User: How does a small binder grip a surface where exposed hydrophobic side chains sit among charged ones? Greasy groups need covering, while any charge buried along the way needs a partner. The target here is a bacterial mRNA interferase, and the binder is a 65-residue minibinder.

Target sequence: MSGNAKTIHRGDLFWIEPDATRGSIPGHRHPHVVIQDDVFNRSRIHTVVVCALTSNLKKANEPGNVLLEVGEGHLPTQSVVVVSQVSSVDKESLGEYIGSLSAERVEQIVDGLRFQQASFFRH

Starting binder: MAADFSDLSPEEKREILEAWRKELEELIERFGMSPEEALRYIYQWIRLPVGDEDAEEVVKAIAAQ

In silico complex, binder last:
């Protein structure tokens, strides 16, 4: 029970590998940030909500996306948080821990998600 | 032991509900959403970790307050 059962916090960054058995593009693992509220993270609920990152810095131009600084979160490559790429994964599917974003950065990401969701709901 | 939302204890559920009631208040006060818009927004978030039926239960519970 102690292997990958370490506590997950909002703002934590993990490598997540695509599941090749689902017919996804085979491949390259990608960093993801935990955006799920810590009330769910510390609960026994088996899922966690994450948001994908990309090293394609042009994605910073898309509304709501958050450009991170070089080296932020101990990421190996400067990255953009892509707020449209939210998914729910099993907590046990989280790969290697990378680092953590500050609470202020997480709030920027959540604000970007709310901006996209508010625009969606007005139609 | 890993669980679905429906398997959580009343204390575990109350903690989750209280957190989302605070988010509901913030969406209305900070973002100017109507109560209905705010509840739909919260539903979209909660359905991700718990699924549609359990998310509906949560939204109904926070709306009743």
């Amino acid at each position: 029970m102690s292997g990958n059962a370490k506590t997950i916090h909002r703002g934590d960054l993990f490598w997540i590998e695509p599941d090749a058995t689902r017919g996804s593009i085979p491949g390259h693992r990608h960093p993801h940030v935990v955006i799920q509220d810590d009330v769910f993270n510390r609960s026994r609920i088996h899922t966690v909500v994450v948001c994908a990152l990309t090293s394609n810095l042009k994605k910073a131009n898309e509304p709501g996306n958050v450009l991170l600084e070089v080296g932020e979160g101990h990421l190996p490559t400067q990255s953009v948080v892509v707020v449209s790429q939210v998914s729910s994964v099993d907590k046990e599917s989280l790969g290697e821990y990378i680092g953590s974003l500050s609470a202020e950065r997480v709030e920027q990401i959540v604000d970007g998600l709310r901006f996209q969701q508010a625009s969606f709901f007005r139609h | 032991m890993a669980a679905d939302f429906s398997d959580l204890s009343p204390e575990e559920k109350r903690e989750i509900l209280e957190a989302w009631r605070k988010e509901l208040e913030e969406l209305i006060e900070r973002f100017g959403m109507s109560p209905e818009e705010a509840l739909r927004y919260i539903y979209q978030w909660i359905r991700l970790p718990v699924g549609d039926e359990d998310a509906e239960e949560v939204v109904k519970a926070i709306a009743a307050q």

Reply: The binder's first helix runs past the target's V39, F40 and R114, its second meets I35, V49 and F121, and its N-terminal loop lies along target residues R44 to H46. All structures are computed, and each change in binding reflects how a prediction model rates the interface, with nothing measured.

User: What does M33Y do in the binder?

Reply: The design ranks level with the start, so the swap is not kept. The loop methionine only grazes the target's A118, and the tyrosine variant has no reliable placement to interpret.

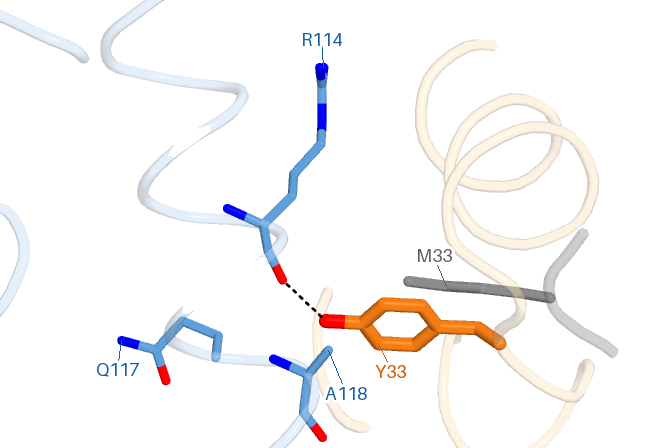
M33Y near the target's R114, Q117 and A118, with the old side chain gray, the new one orange and target residues blue. These views use one predicted model apiece and draw its polar contacts as dashes; some don't hold up in repeat predictions, and the text doesn't count them.

User: How about F5A, E12G and E37L together?

Reply: This design ranks lower. F5 rests against the target's I45, E12 forms a salt bridge with its R44, and E37 skims its F121. Losing a ring or putting flexible glycine in a helix could hurt, but the new pose is uncertain and the swaps cannot be separated.

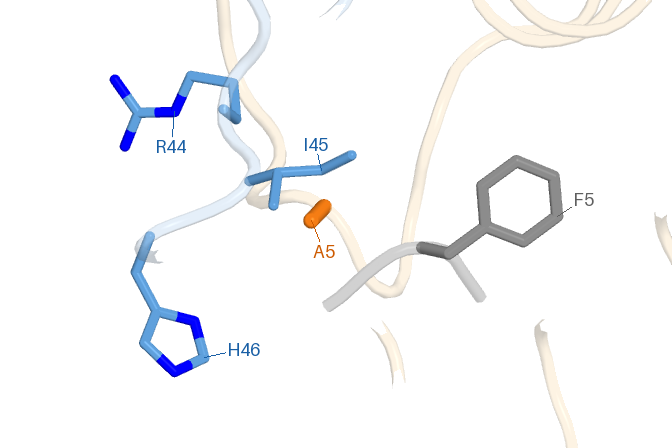
F5A beside the target's R44, I45 and H46.

User: And L48K?

Reply: The ranking hardly moves, and leucine stays. This second-helix residue touches the target's V49 and makes a backbone hydrogen bond to its S88. Lysine could keep that bond, though the model cannot place the variant with confidence.

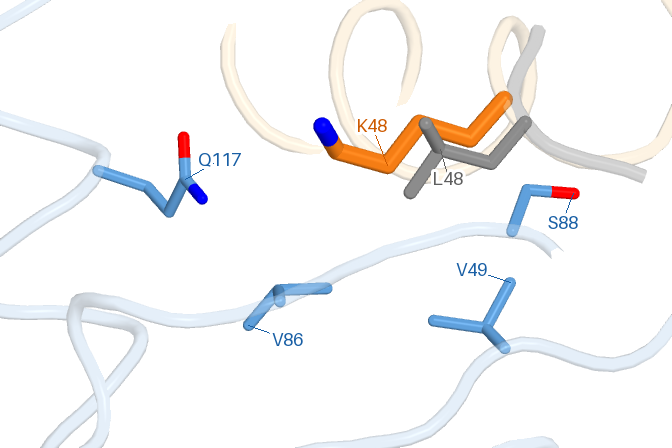
L48K with the target's V49, V86, S88 and Q117.

User: What happens with E12K, E15P and I16L?

Reply: The design ranks about the same and is set aside. In the first helix, E12 and E15 pair with the target's R44 and R42, while I16 covers its V39 and F40. Removing both acids and adding a proline looks costly, so these contacts do not explain the tie, and the new pose is unreliable.

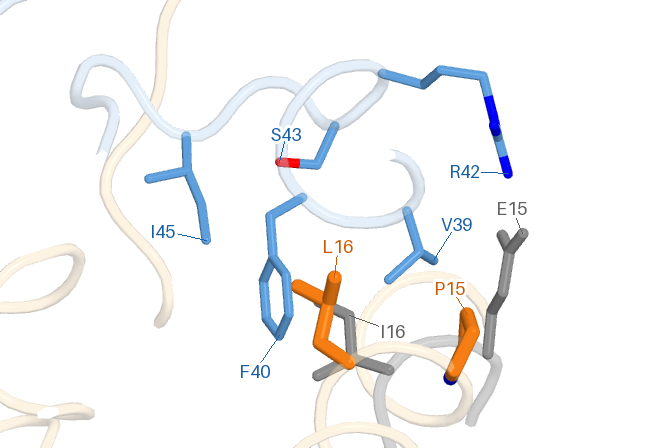
I16L and E15P near the target's V39, F40 and R42.

User: What about F5L, E15F and I16D?

Reply: The modelled interface deteriorates, with no dependable pose. The swaps alter the contact with the target's I45, remove the partner of its R42, and put a charge where isoleucine meets its V39 and F40. Burying aspartate is a plausible cost, though it is not tested alone.

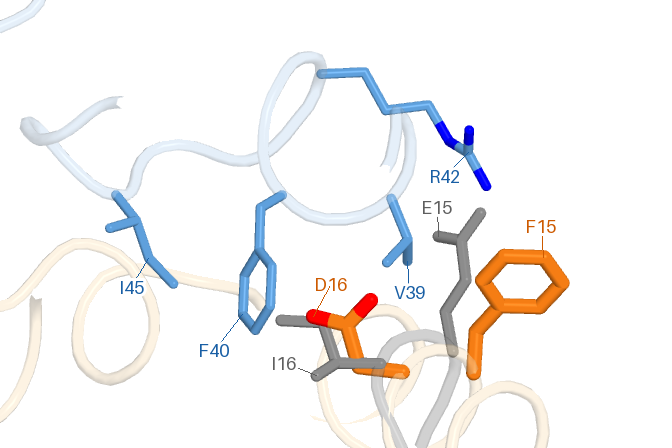
I16D and E15F, laid onto the earlier design's pose, by the target's V39, F40 and R42.

User: How does P49A fare?

Reply: It ranks far higher and becomes the running best. In the second helix, alanine keeps proline's backbone hydrogen bond to the target's T47 but loses the touch on its V49. Binder L48 now reaches the target's V86, while a few contacts elsewhere drop out. Proline lacks an amide hydrogen and restricts the backbone, so alanine may let this stretch settle more comfortably.

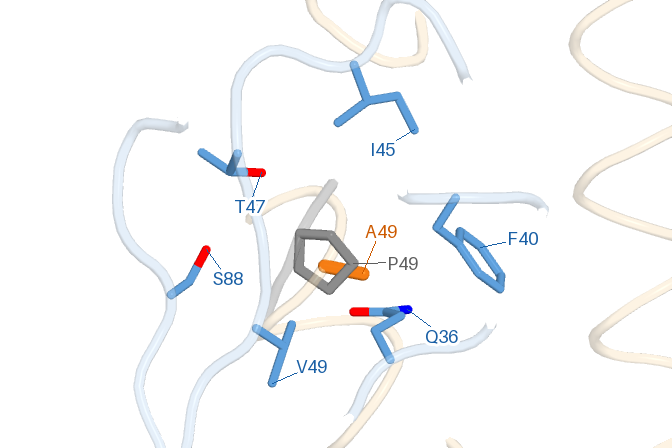
P49A among the target's F40, T47, V49 and S88.

User: What does D7A do on that background?

Reply: It ranks lower than the running best. The loop aspartate only brushes the target's R44, whereas alanine makes a backbone hydrogen bond to it, and binder E23 regains a salt bridge with the target's R114. These gains leave the decline unexplained.

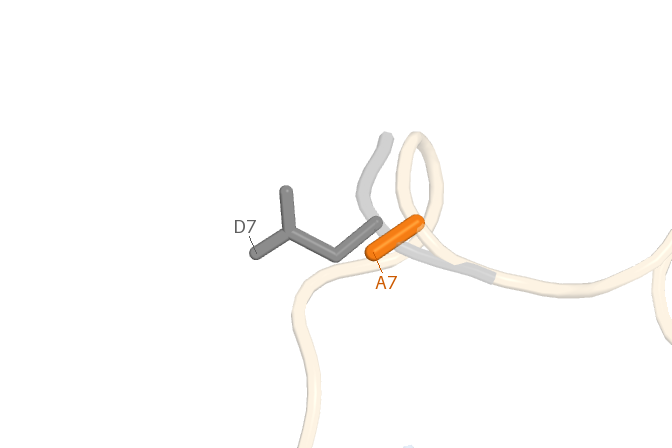
D7A, with no target residue close enough to be drawn.

User: And A19I, M33Y and V50I?

Reply: The modelled interface improves, and all three are carried forward. In the first helix, A19 touches only the target's V39, while isoleucine spans D37, V39 and F40. Binder Y33 hydrogen-bonds to the backbone of the target's R114, where methionine has no steady contact. Binder I50 reaches the target's F40, where valine only grazes I45. Fuller hydrophobic cover and a new polar anchor probably help, but no single swap can claim the gain.

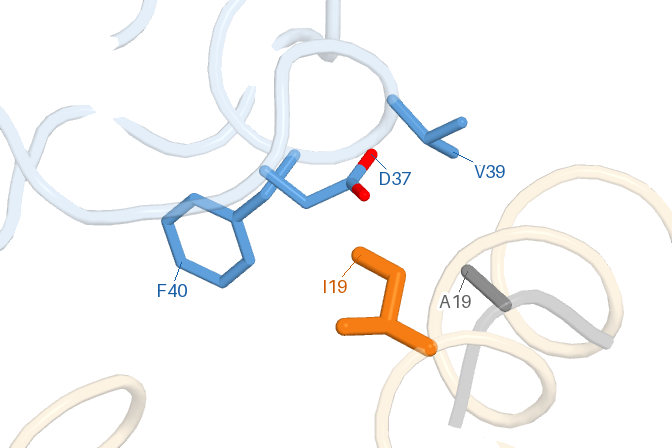
A19I facing the target's D37, V39 and F40.

User: What about I50Y?

Reply: It is predicted to diminish binding sharply. Isoleucine sits against the target's F40, and with tyrosine no trustworthy pose emerges. The space may be too tight for a ring with a polar tip.

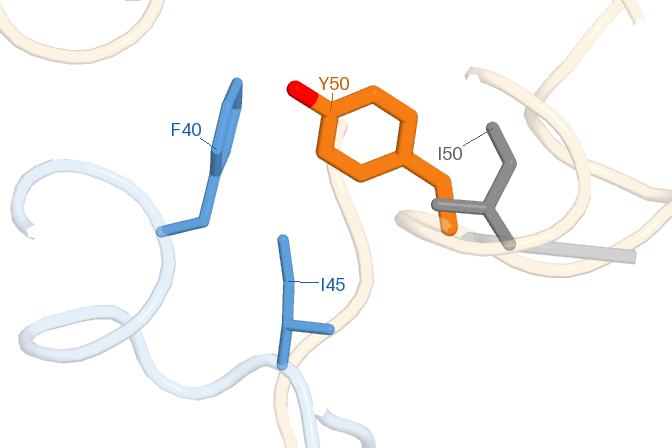
I50Y next to the target's F40 and I45.

User: How do D7S and I50V compare?

Reply: The pair ranks lower. Serine keeps the backbone bond to the target's R44, but valine loses the contact with its F40, and binder A49 loses its bond to the target's T47. Valine may be too short, although the loop swap could also contribute.

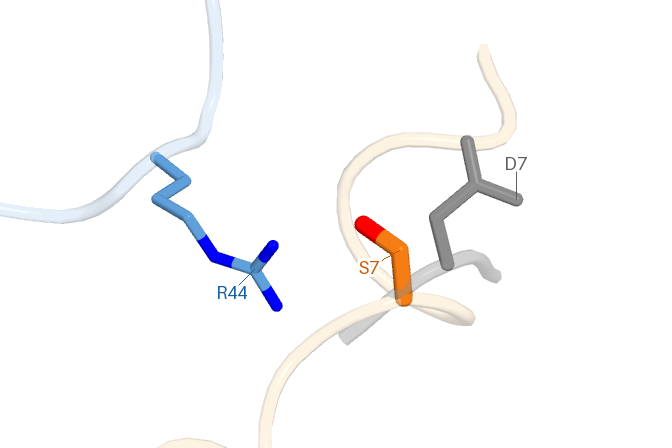
D7S beside the target's R44.

User: What does W45M give?

Reply: The ranking is essentially unchanged, so tryptophan stays. From the second helix it covers the target's I35, V49 and L113, of which methionine keeps only L113. Binder I50 also leaves the target's F40, but binder Y33 and E37 gain contact with F121, which may compensate.

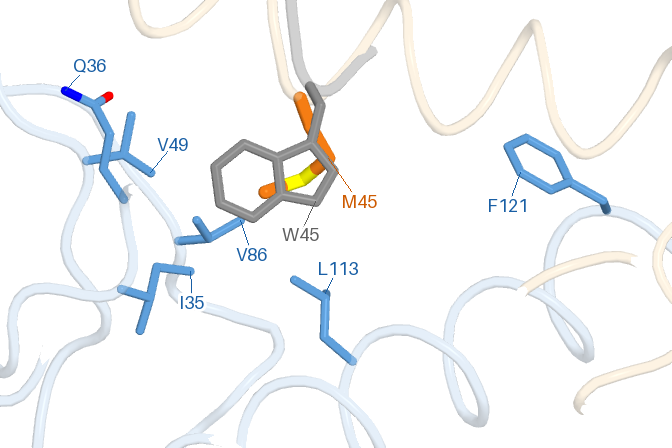
W45M among the target's I35, V49, L113 and F121.

User: And Y41E with A49P?

Reply: The modelled interface deteriorates severely, and the pose becomes uncertain. Y41 lies across the target's L113, R114, Q117 and F121, a broad surface that glutamate would struggle to cover. A49 touches the target's F40 and bonds to its T47. Restoring proline undoes an earlier large gain, so the tyrosine's share is unknown.

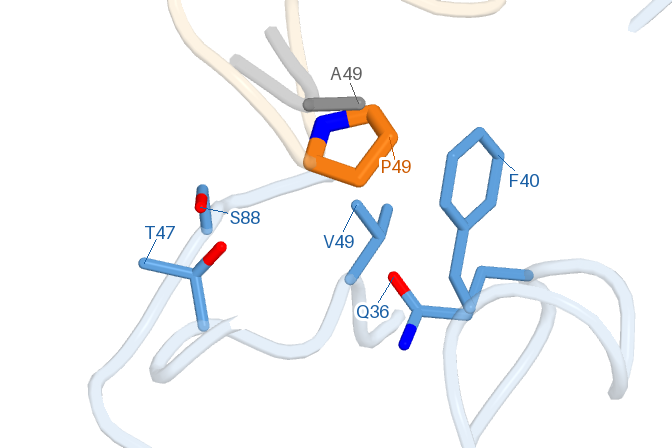
A49P near the target's F40, T47 and V49.

User: What comes of M1S, A2I and E56Q?

Reply: They are predicted to boost binding and join the running best. M1 only skims the target's R44, whereas serine hydrogen-bonds to its D90. Position 2 loosens its contact with the target's H46, and position 56, in the third helix, has no steady contact either way. Binder A3 and D4 lose hydrogen bonds, while E15 and I16 gain contact with the target's V39 and E15 pairs with its R42. The benefit may come from a slightly reseated first helix.

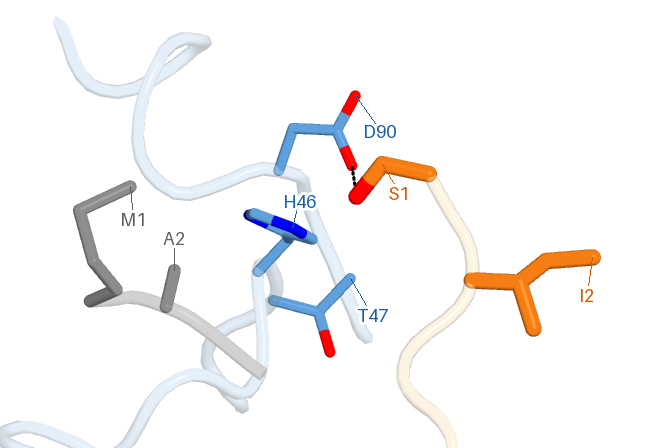
M1S and A2I, with the old binder laid onto the new pose, near the target's H46, T47 and D90.

User: How about I46L and I62V?

Reply: This design ranks higher, and both swaps are kept. Neither old residue has a steady target contact, and of the new ones only L46 grazes the target's F40. Nearby, binder W45, L48 and I50 gain contacts with the target's Q36, V86 and F40 respectively, though binder W20 leaves F40. The effect is probably indirect, through the way the second helix sits.

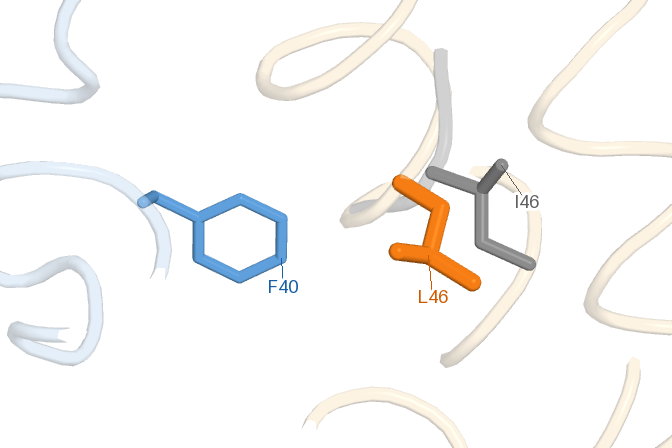
I46L beside the target's F40.

User: What do S1D and R30F do?

Reply: The design ranks much lower. In the running best, S1 now only brushes the target's H46, while first-helix R30 forms a salt bridge with its D111 despite lying near the positive R114. Neither replacement holds a steady contact. The lost bridge is a likely cause, but it is not isolated.

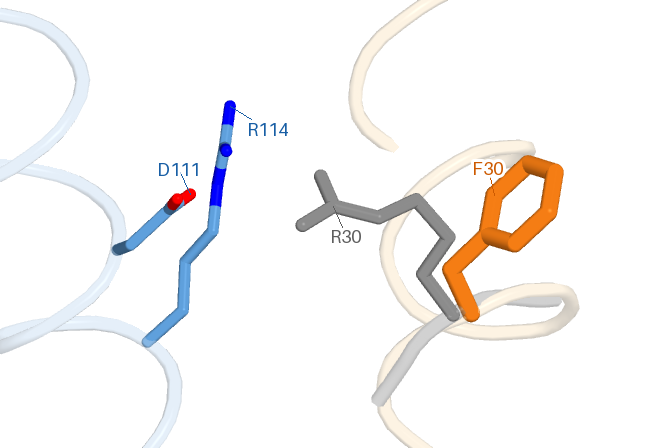
R30F near the target's D111 and R114.

User: And A3M, E23F and F31R?

Reply: Predicted binding diminishes greatly, with no reliable pose. A3 touches the target's I45, E23 pairs with its R114, and F31 nestles against its D111, R114 and F115. Removing an acid while adding an arginine beside R114 could cause repulsion, on top of the lost ring at position 31.

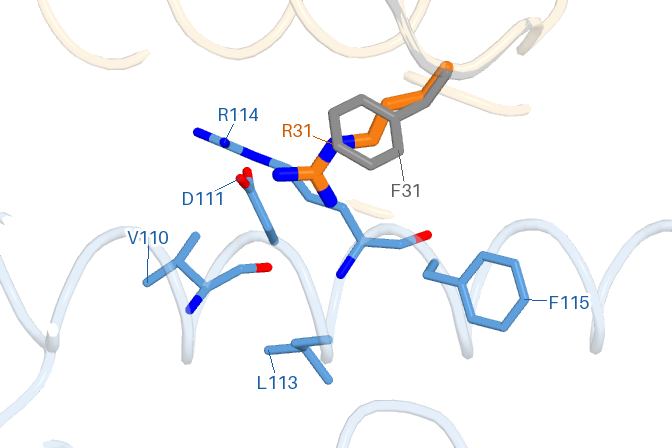
F31R, laid onto the earlier design's pose, by the target's D111, R114 and F115.

User: What about F31E alone?

Reply: It ranks far lower. Glutamate merely grazes the target's R114, giving up the ring's contacts with D111 and F115, and binder L27 loses R114 too. This end of the first helix seems to need a broad nonpolar face, which an opposite charge to R114 cannot replace.

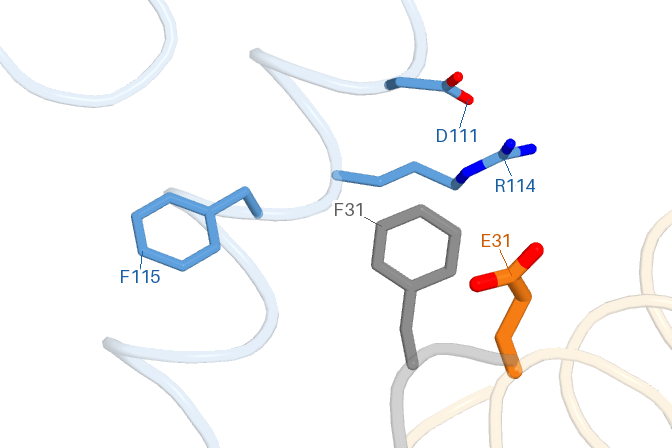
F31E facing the target's D111, R114 and F115.

User: How do E15N and I16E fare?

Reply: The modelled interface deteriorates markedly, and the placement is unreliable. E15 touches the target's V39 and pairs with its R42, while I16 covers V39 and F40. Both designs with an acid at 16 rank lower, and the one with leucine ties, which suggests a cost for burying charge. All of them also change position 15, so doubt remains.

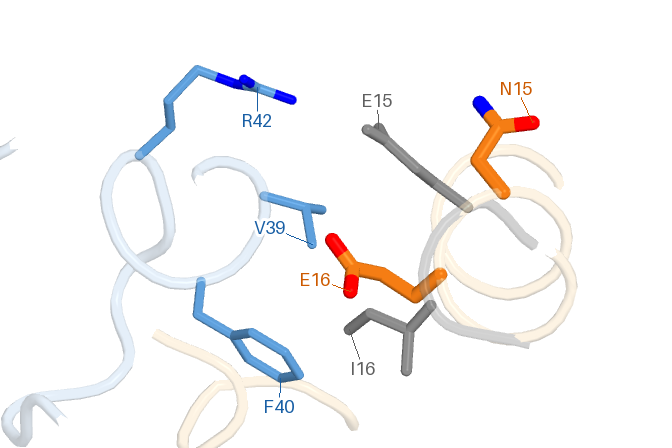
I16E and E15N, laid onto the earlier design's pose, near the target's V39, F40 and R42.

User: And E23R?

Reply: This swap is predicted to diminish binding steeply. Glutamate forms a salt bridge with the target's R114, and arginine would replace that attraction with repulsion. That is an inference, since the variant has no dependable pose.

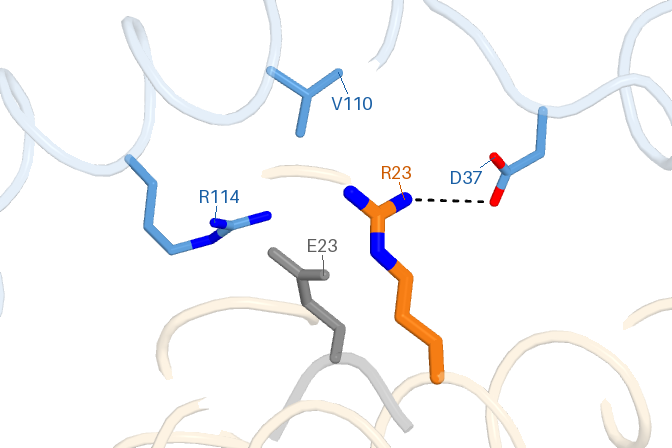
E23R near the target's D37, V110 and R114.

User: Which design is best overall?

Reply: The one carrying M1S, A2I, A19I, M33Y, I46L, P49A, V50I, E56Q and I62V. It ranks far higher than the start, and its interface is confidently predicted.

Final binder: SIADFSDLSPEEKREILEIWRKELEELIERFGYSPEEALRYIYQWLRLAIGDEDAQEVVKAVAAQ

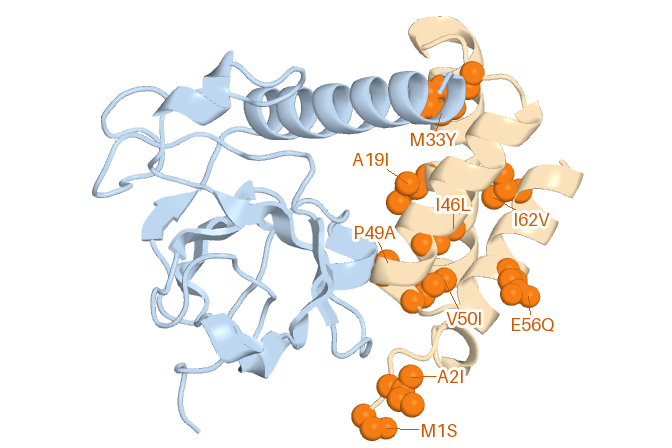
The final complex, with the target pale blue, the binder pale orange and side chains that differ from the start as orange spheres.

User: So what does this target want from a binder?

Reply: The predictions favor aliphatic cover for the target's V39 and F40, with isoleucine at binder positions 16, 19 and 50, and alanine at 49. Around the target's R114, they favor an acid at binder position 23 and a phenyl ring at 31. Less directly, they support R30 opposite the target's D111, and Y33 and Y41 along the helix bearing its Q117 and F121. Binder W45 and L48 cover the target's V49 region, though each tolerates the one swap tried.

They disfavor proline at binder position 49, tyrosine at 50, a positive charge at 23, a charge at 31 and probably an acid at 16. Replacing binder D7 also ranks lower, for reasons its contacts do not reveal.